Biochemist: The target is the probable DNA replication complex GINS protein PSF2 from Brugia malayi: MTPEQCEFIAGNEWIQINPQFNLDELHLICGDIGPFEAGMPIWVPLWIAVTLRKRRKCTIIPPQWLCVEELKKLVIAESGTNAFGQVPRFYLEIAHMFVQYAKEDLPDSDMIRVYVQDLWDKRSAKLNNSSTKFLGQVESCHARMDNITLMEVAYIKRSLITASREIEALNKSFHELSSQNSSDQRYVIA

The starting design is a 76-residue minibinder: SDEERRKALEFARKAKAKGAEMLAEADAETPGFSDKELVALLIMRLSERLEKAAKNGDEEDARETIRYIRSFLAKQ

Structure prediction before any mutation:
């Protein structure tokens, strides 16, 4: 699982847009969309929403949680516990999409970017602490994986692979994975 | 797999060019937004995704994206 695969999967999430055109229902491989009526909100896959927004054919309606007030609540909850709080499944990807492609559709986008980054940083710190206990693993390494998003899993998996390579390089050259194939363990591969 | 990457990148370039051609034709034909314009934009977006998948070595995503592009071209 790579960050690019997470971005692809997030693109299949549905989001509301406000179209600026009229078009009859369209049968796509990802499902039927439409009909589009100018000014009438409709649900479409995120990757389609971004495509239309780049051509200024719609505005994208932010999800309820993507605002300063709701993000503050998520950050506070995350700071108050060692467990992972409940967060929107693709919160990072959706927020980055708005900042990059639909900034005008996101009130307070600069503040939202800050809170989303803060939420990521807090969860990443927890995730690194849990992965360190997993790698050190003594009798009671209990990583709490509830509520971890797919993107966070992708990053911890990448971090674990990197740490394993460093440990192998520093240890007695134990080479089970790399001795005859001293290549390519630096890449995350499917 | 280097040959597969090269073929995927070539397909992506051709698909992007075809999408751009379709978009230009649709813009010349109608003052409003049409399904030809929408399909053209989607093909161009998918060609960008194919380029990323090929460069990252994500063969399954590349294969799936090619399948999507072919399906949209067939609707022409």
């Amino acid at each position: 699982m790579t960050p690019e695969q997470c971005e692809f999967i997030a693109g299949n999430e549905w989001i509301q847009i406000n179209p600026q055109f009229n078009l009859d229902e369209l049968h796509l491989i990802c499902g039927d969309i439409g009909p589009f009526e100018a000014g009438m909100p409709i649900w479409v896959p995120l990757w389609i929403a971004v495509t239309l927004r780049k051509r200024r054919k719609c505005t994208i309606i932010p999800p309820q949680w993507l605002c300063v007030e709701e993000l503050k609540k998520l950050v506070i909850a995350e700071s108050g516990t060692n467990a992972f709080g409940q967060v929107p499944r693709f919160y990072l990807e959706i927020a980055h999409m708005f900042v990059q492609y639909a900034k005008e559709d996101l009130p307070d986008s600069d503040m939202i970017r800050v809170y989303v980054q803060d939420l990521w940083d807090k969860r990443s710190a927890k995730l690194n602490n849990s992965s360190t206990k997993f790698l050190g693993q003594v009798e009671s390494c209990h990583a709490r994986m509830d509520n971890i998003t797919l993107m966070e899993v992708a990053y911890i998996k990448r971090s674990l692979i990197t740490a394993s390579r460093e440990i192998e390089a520093l240890n007695k050259s134990f080479h089970e994975l790399s001795s005859q194939n001293s290549s390519d363990q630096r890449y995350v591969i499917a | 797999s280097d040959e597969e990457r090269r073929k995927a990148l070539e397909f992506a370039r051709k698909a992007k060019a075809k999408g751009a051609e379709m978009l230009a034709e649709a813009d010349a034909e109608t003052p409003g937004f049409s399904d030809k314009e929408l399909v053209a934009l989607l093909i161009m977006r998918l060609s960008e995704r194919l380029e990323k998948a090929a460069k990252n070595g994500d063969e399954e995503d590349a294969r799936e994206t090619i399948r999507y592009i072919r399906s949209f071209l067939a609707k022409q």

What is the site like?

Structural biologist: The target offers helical residues, including Phe8, Trp47, Ile48 and Leu52, alongside a stretch of loop and strand from Phe21 to Cys30. The binder meets them mainly with helices 2 and 3. All structures and outcomes here come from comparing computed predictions, not from measurements.

Biochemist: What does L41Y do in the first round?

Structural biologist: Leu41, in binder helix 2, rests against target Arg55. With tyrosine, the design is far less likely to bind, by the model, and has no reliable placement. The ring may fit poorly there, but no trustworthy contacts show why.

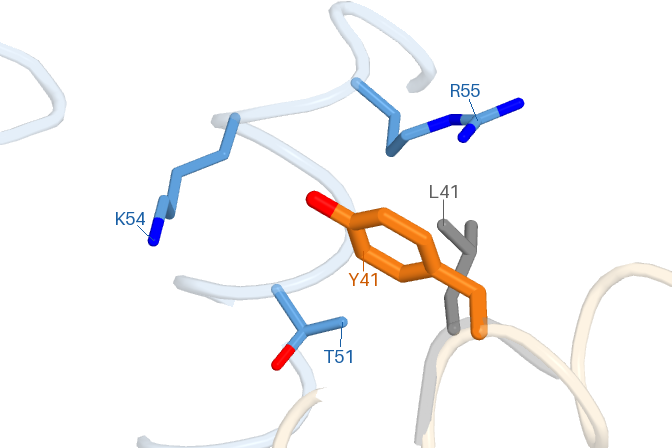
L41Y near target Thr51, Lys54 and Arg55, with the old side chain gray, the new one orange and target residues blue. Each close-up shows one of several predicted models, with close polar atoms joined by dashes; the description keeps to bonds found in a majority of the models.

Biochemist: And N56K, again from the starting design?

Structural biologist: Asn56, further along that helix, grazes target Glu4. The modelled interface deteriorates. The lysine forms a salt bridge with Glu4 and binder Ser71 gains hydrogen bonds to the target backbone, but binder Tyr68 leaves target Ile29. That lost packing may outweigh the polar gains.

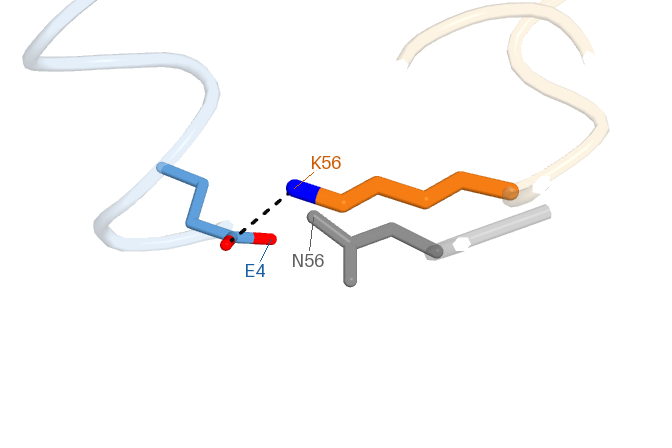
N56K beside target Glu4.

Biochemist: What about shortening an acid with E48D?

Structural biologist: Glu48, in binder helix 2, has no consistent partner. The modelled interface is essentially unchanged, and the edit is not kept. The aspartate lies near the like charge of target Glu4, and binder Asp58 loses its hydrogen bond to target Gln5. A new salt bridge from binder Arg45 to that same Glu4 may compensate.

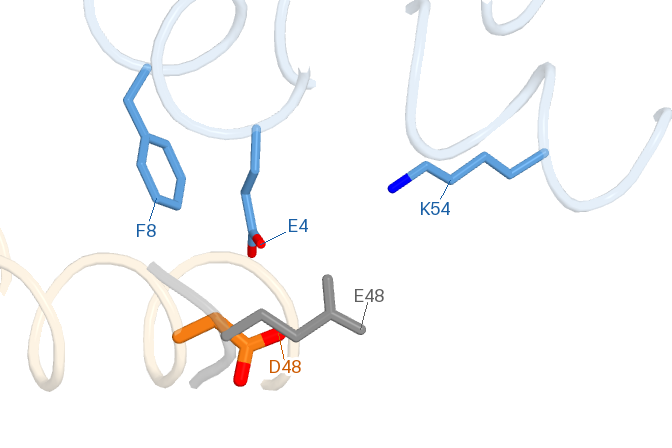
E48D with target Glu4, Phe8 and Lys54.

Biochemist: How does L38I/L42R/D61V fare?

Structural biologist: In binder helix 2, Leu38 contacts target Leu23, Leu26 and Leu52, while Leu42 meets target Trp47, Ile48 and Thr51. Asp61, in helix 3, brushes target Phe8. The modelled interface deteriorates sharply, leaving no dependable pose. Putting arginine into a hydrophobic patch is a plausible cause, though the edits cannot be separated.

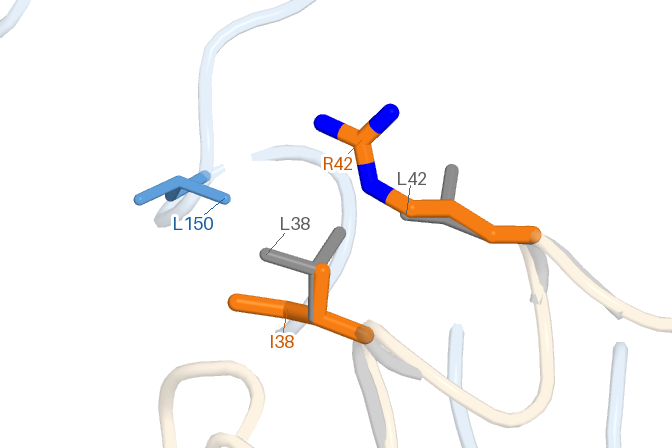
L38I/L42R with target Leu150, the old binder overlaid on the new pose.

Biochemist: What happens with E64M?

Structural biologist: Glu64, in binder helix 3, makes no lasting target contact. By the model, the variant is about as likely to bind, so the starting design stays. Methionine only skims target Phe8, perhaps too lightly to matter. Binder Tyr68 and Lys75 pick up target Trp47 and His27, respectively, without evident benefit.

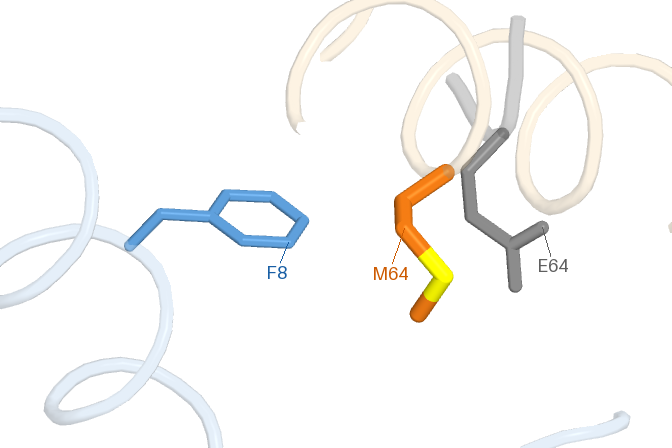
E64M beside target Phe8.

Biochemist: And the combination D35V/L41N/N56F?

Structural biologist: Along binder helix 2, Asp35 touches target Leu23, Leu41 meets target Arg55, and Asn56 just reaches target Glu4. This design is much less likely to bind, by the model, and its position is uncertain. Losing the leucine's nonpolar surface could contribute, as could either other edit.

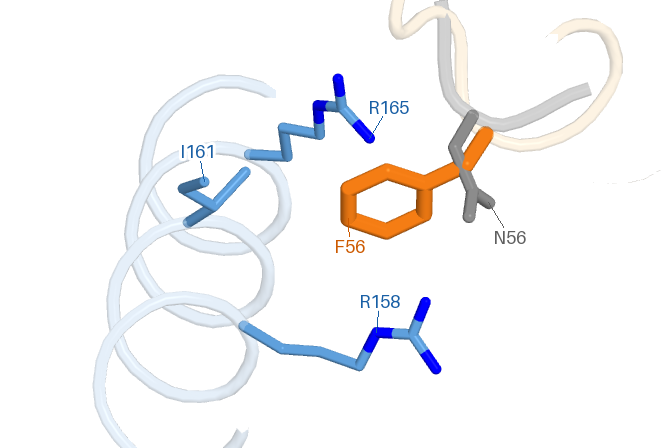
N56F with target Arg158, Ile161 and Arg165, the old binder overlaid on the new pose.

Biochemist: What about L23R/L42S/D58Y?

Structural biologist: The binder's own Leu23, in helix 1, grazes target Arg55. Its Leu42 covers the patch around target Trp47, and its loop residue Asp58 hydrogen-bonds to target Gln5. The modelled interface deteriorates severely, with no settled arrangement. Both variants that make binder position 42 polar fare badly, suggesting it needs a hydrophobic residue, although neither isolates it.

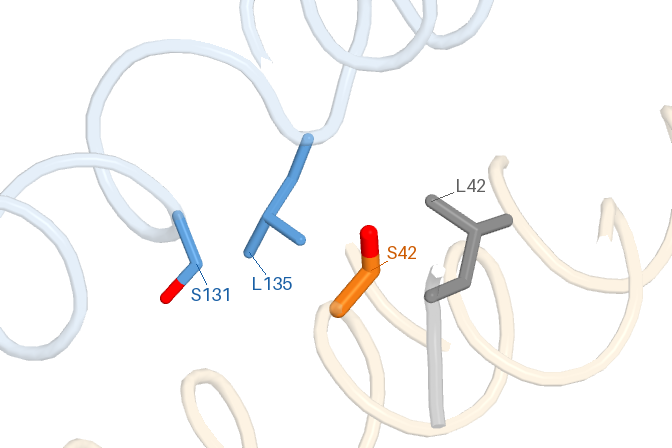
L42S with target Ser131 and Leu135, the old binder superimposed on the new pose.

Biochemist: What comes of R45Y/R49I/D58Q?

Structural biologist: In binder helix 2, Arg45 lies against target Trp47, near the like charge of target Lys54, and Arg49 lies against target Phe8. Binder Asp58 bonds to target Gln5. The result is less likely to bind, by the model. Each replacement keeps its partner, but the Gln5 hydrogen bond becomes simple packing, and binder Tyr68 loses target Ile29. Those losses may outweigh new polar contacts from binder Lys52 and Asp61.

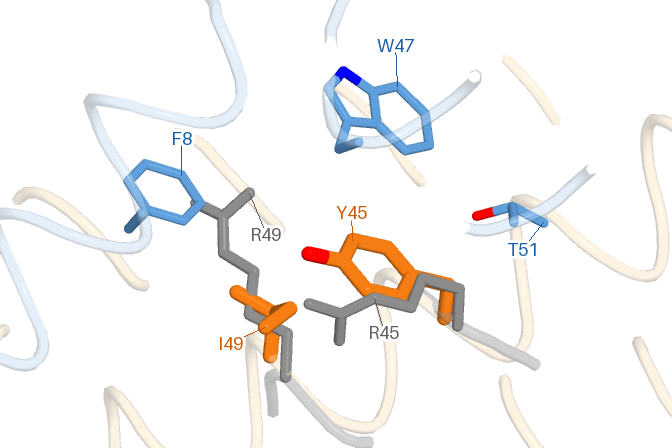
R45Y/R49I with target Phe8, Trp47 and Thr51.

Biochemist: And R45L alone?

Structural biologist: This replaces the binder arginine beside target Trp47 and Lys54. The modelled interface deteriorates greatly, and no pose is convincing. Removing the like charge is evidently not enough; the position may need a polar end or a longer reach.

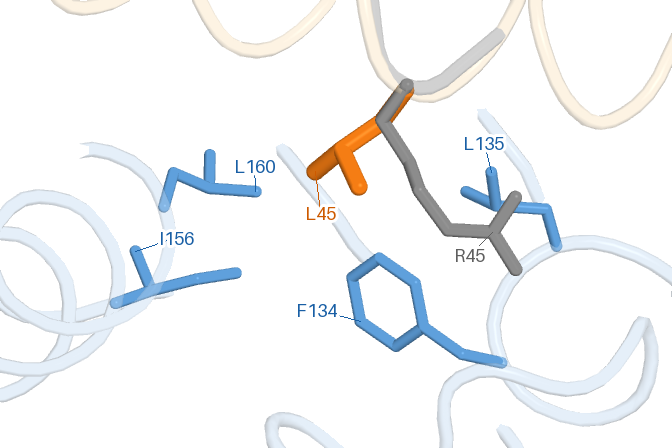
R45L with target Phe134, Leu135, Ile156 and Leu160, the old binder overlaid on the new pose.

Biochemist: What does S34Y do?

Structural biologist: Ser34, in the binder loop before helix 2, has only glancing contact with target Leu23. By the model, the variant is far less likely to bind and cannot be placed reliably. Serine often caps the start of a helix, so its role may be structural.

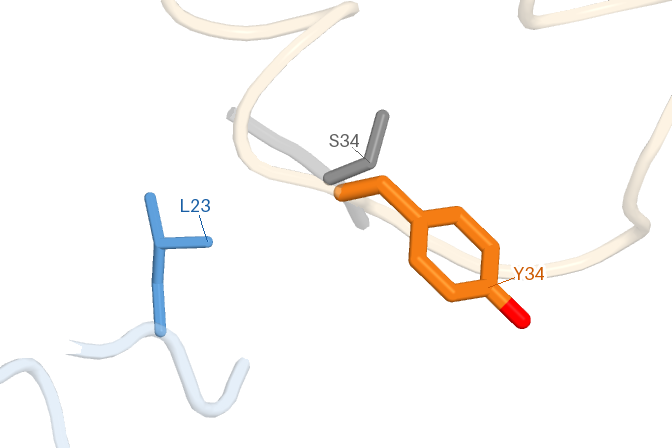
S34Y beside target Leu23.

Biochemist: How does D35M/Y68E/S71N compare with the start?

Structural biologist: Binder Asp35 contacts target Leu23, while Tyr68 and Ser71, in binder helix 3, both touch target Ile29. The modelled interface improves greatly, making this the best design so far.

The methionine spans target Leu23, Asp24 and Leu26. Both helix 3 replacements retain Ile29, and the glutamate hydrogen-bonds to its backbone. Binder Phe33 gains target Leu23, while binder Phe72 trades target Trp47 for Leu26. Broader nonpolar coverage and a backbone bond probably suit this loop and strand, but no single edit can take the credit.

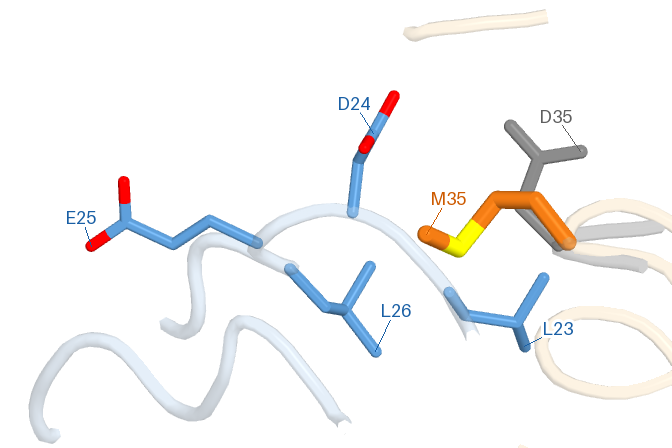
D35M with target Leu23, Asp24, Glu25 and Leu26.

Biochemist: With those edits carried forward, what does S34Y do?

Structural biologist: Binder Ser34 still only brushes target Leu23. Again the modelled interface deteriorates sharply and the pose becomes unreliable. The same result in both backgrounds suggests a local requirement of the loop.

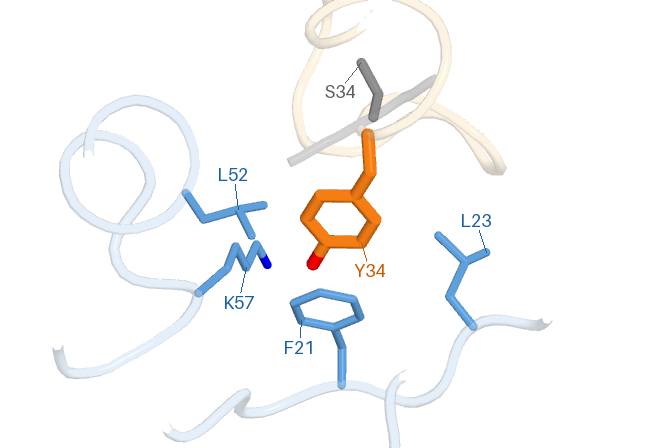
S34Y with target Phe21, Leu23, Leu52 and Lys57, the old binder overlaid on the new pose.

Biochemist: What about reversing a charge with R49E?

Structural biologist: Binder Arg49 leans on target Phe8. With glutamate, the design is less likely to bind, by the model. Little of that contact survives, although binder Phe72 regains target Trp47. Arginine's long, positively charged side chain probably suits an aromatic face better.

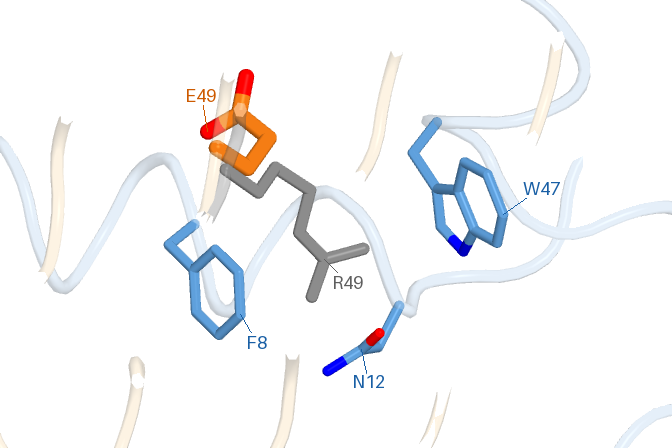
R49E with target Phe8, Asn12 and Trp47.

Biochemist: And S34W?

Structural biologist: This replaces the binder loop serine at the edge of target Leu23. The design becomes far less likely to bind, by the model, with no credible pose. As with tyrosine, a large ring may crowd the loop or cost it a helix cap.

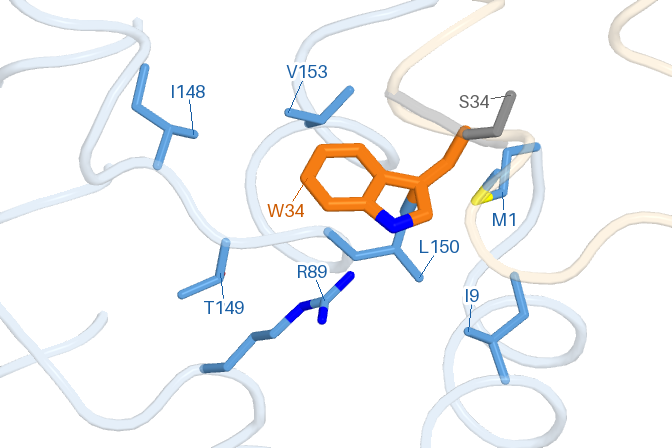
S34W with target Met1, Ile9, Arg89 and Leu150, the old binder superimposed on the new pose.

Biochemist: How does R49N fare?

Structural biologist: The binder again gives up its arginine against target Phe8, and the modelled interface deteriorates. Asparagine finds no steady partner, and contacts gained by binder Glu64, Phe72 and Lys75 do not compensate. Since a neutral replacement also suffers, arginine's reach or positive charge probably matters.

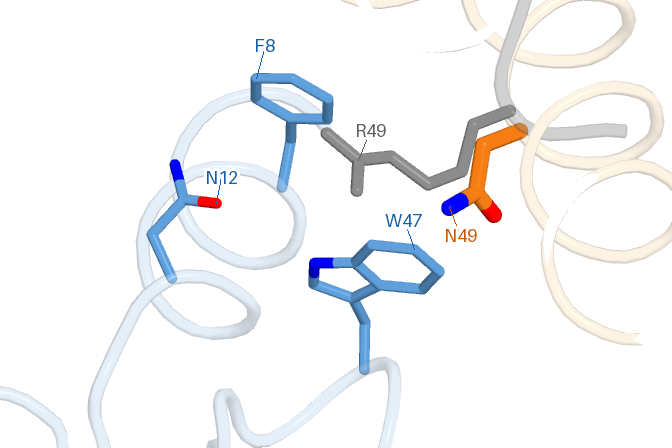
R49N with target Phe8, Asn12 and Trp47.

Biochemist: What happens with D61W?

Structural biologist: In the best design so far, binder Asp61 sits against target Phe8. The variant is more likely to bind, by the model, and the edit is carried forward. Tryptophan contacts both target Phe8 and Ile9, although binder Leu38 loses target Leu52. A broad ring plausibly covers this nonpolar pair better than a small acid.

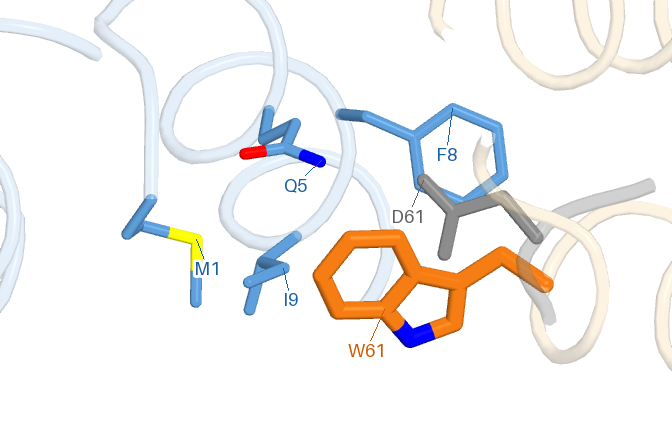
D61W with target Met1, Gln5, Phe8 and Ile9.

Biochemist: And V39W/L41W/K75N on top of that?

Structural biologist: Val39, in binder helix 2, skims target Leu26, binder Leu41 meets target Arg55, and binder Lys75, in helix 3, grazes target His27. The modelled interface deteriorates. Binder Trp39 settles against Leu26, Trp41 reaches target Leu52, Arg55 and Lys57, and Asn75 remains marginal. However, binder Phe33 loses target Leu52 and binder Phe72 loses target Leu26, so the new rings may displace existing packing. Their individual effects are unresolved.

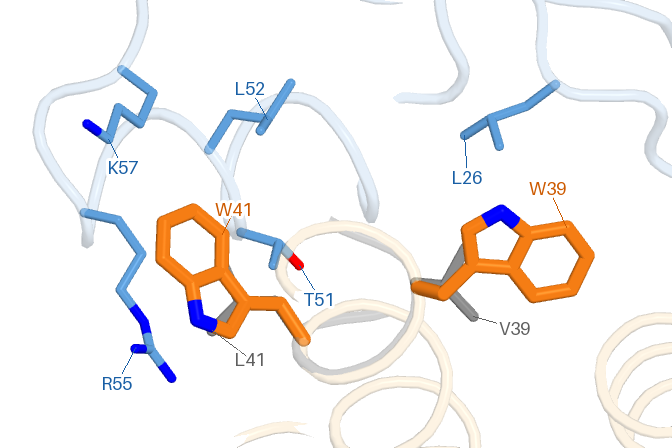
V39W/L41W with target Leu26, Thr51, Leu52, Arg55 and Lys57.

Biochemist: What does E68L do?

Structural biologist: Binder Glu68 touches target Leu28 and Ile29 and hydrogen-bonds to the latter's backbone. By the model, the variant is slightly less likely to bind. Leucine cannot form that bond and holds no stable contact. Elsewhere, binder Leu38 trades target Leu26 for Leu52, and binder Lys75 gains target His27. The glutamate's contribution therefore seems modest.

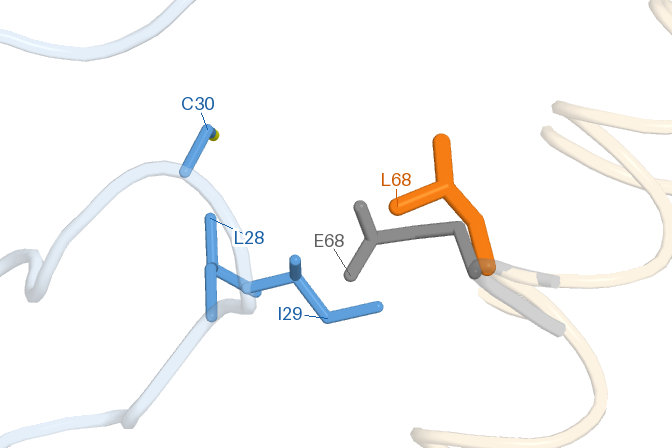
E68L with target Leu28, Ile29 and Cys30.

Biochemist: What about R45E?

Structural biologist: Binder Arg45 rests against target Trp47. The modelled interface improves, and the edit is kept. Glutamate retains Trp47 and adds target Thr51, which binder Leu42 gives up. Unlike leucine, it combines packing with a charged end that may suit nearby target Lys54. No salt bridge appears, though, so that explanation is tentative.

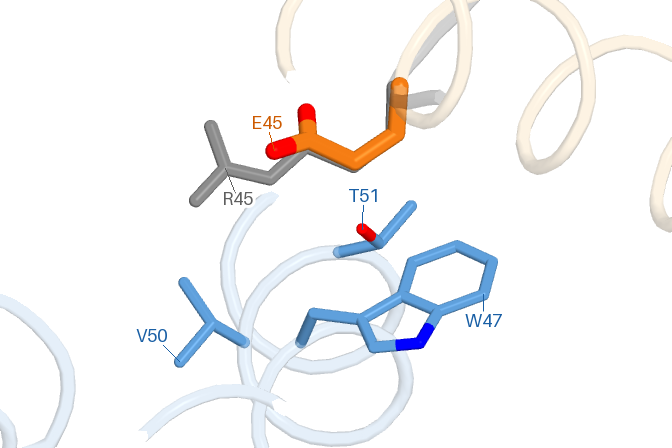
R45E with target Trp47, Val50 and Thr51.

Biochemist: Which design is best overall?

Structural biologist: The one carrying D35M/R45E/D61W/Y68E/S71N, which is far more likely to bind than the start, by the model, and has a confidently predicted interface. Its sequence is: SDEERRKALEFARKAKAKGAEMLAEADAETPGFSMKELVALLIMELSERLEKAAKNGDEEWARETIREIRNFLAKQ

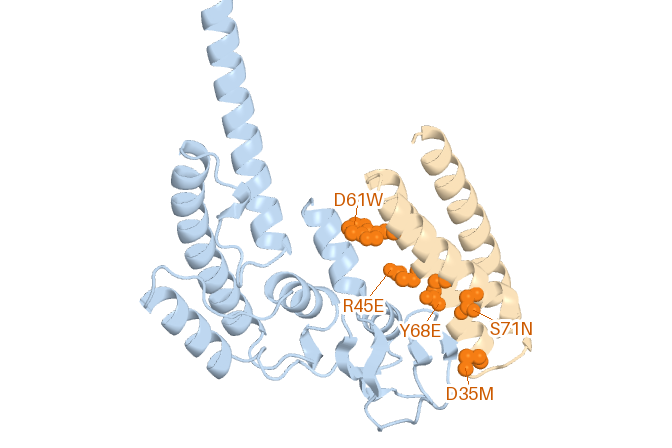
The whole final complex, with the target pale blue, the binder pale orange and side chains that differ from the start as orange spheres.

Biochemist: So what does this target want from a binder?

Structural biologist: The predictions favor a hydrophobic center. Binder Phe33, Met35, Leu38 and Phe72 cover target Phe21, Leu23, Leu26 and Leu28, while binder Leu42 and Leu46 meet target Trp47, and binder Leu41 meets target Arg55. Around target Phe8, they favor tryptophan at binder position 61 and arginine at 49, which in the final design also hydrogen-bonds to target Asn12 and the Phe8 backbone.

Polar residues complete the modelled interface: binder Glu45 lies beside target Trp47 and Thr51, binder Asp58 bonds to target Gln5, and binder Glu68, Asn71 and Lys75 bond to the target backbone at Ile29 or His27.

On the binder, the predictions disfavor large aromatics at 34, tyrosine at 41, leucine at 45, shorter polar residues at 49 and lysine at 56. Polar residues at 42 and paired tryptophans at 39 and 41 also look unfavorable, though that evidence comes only from combined edits.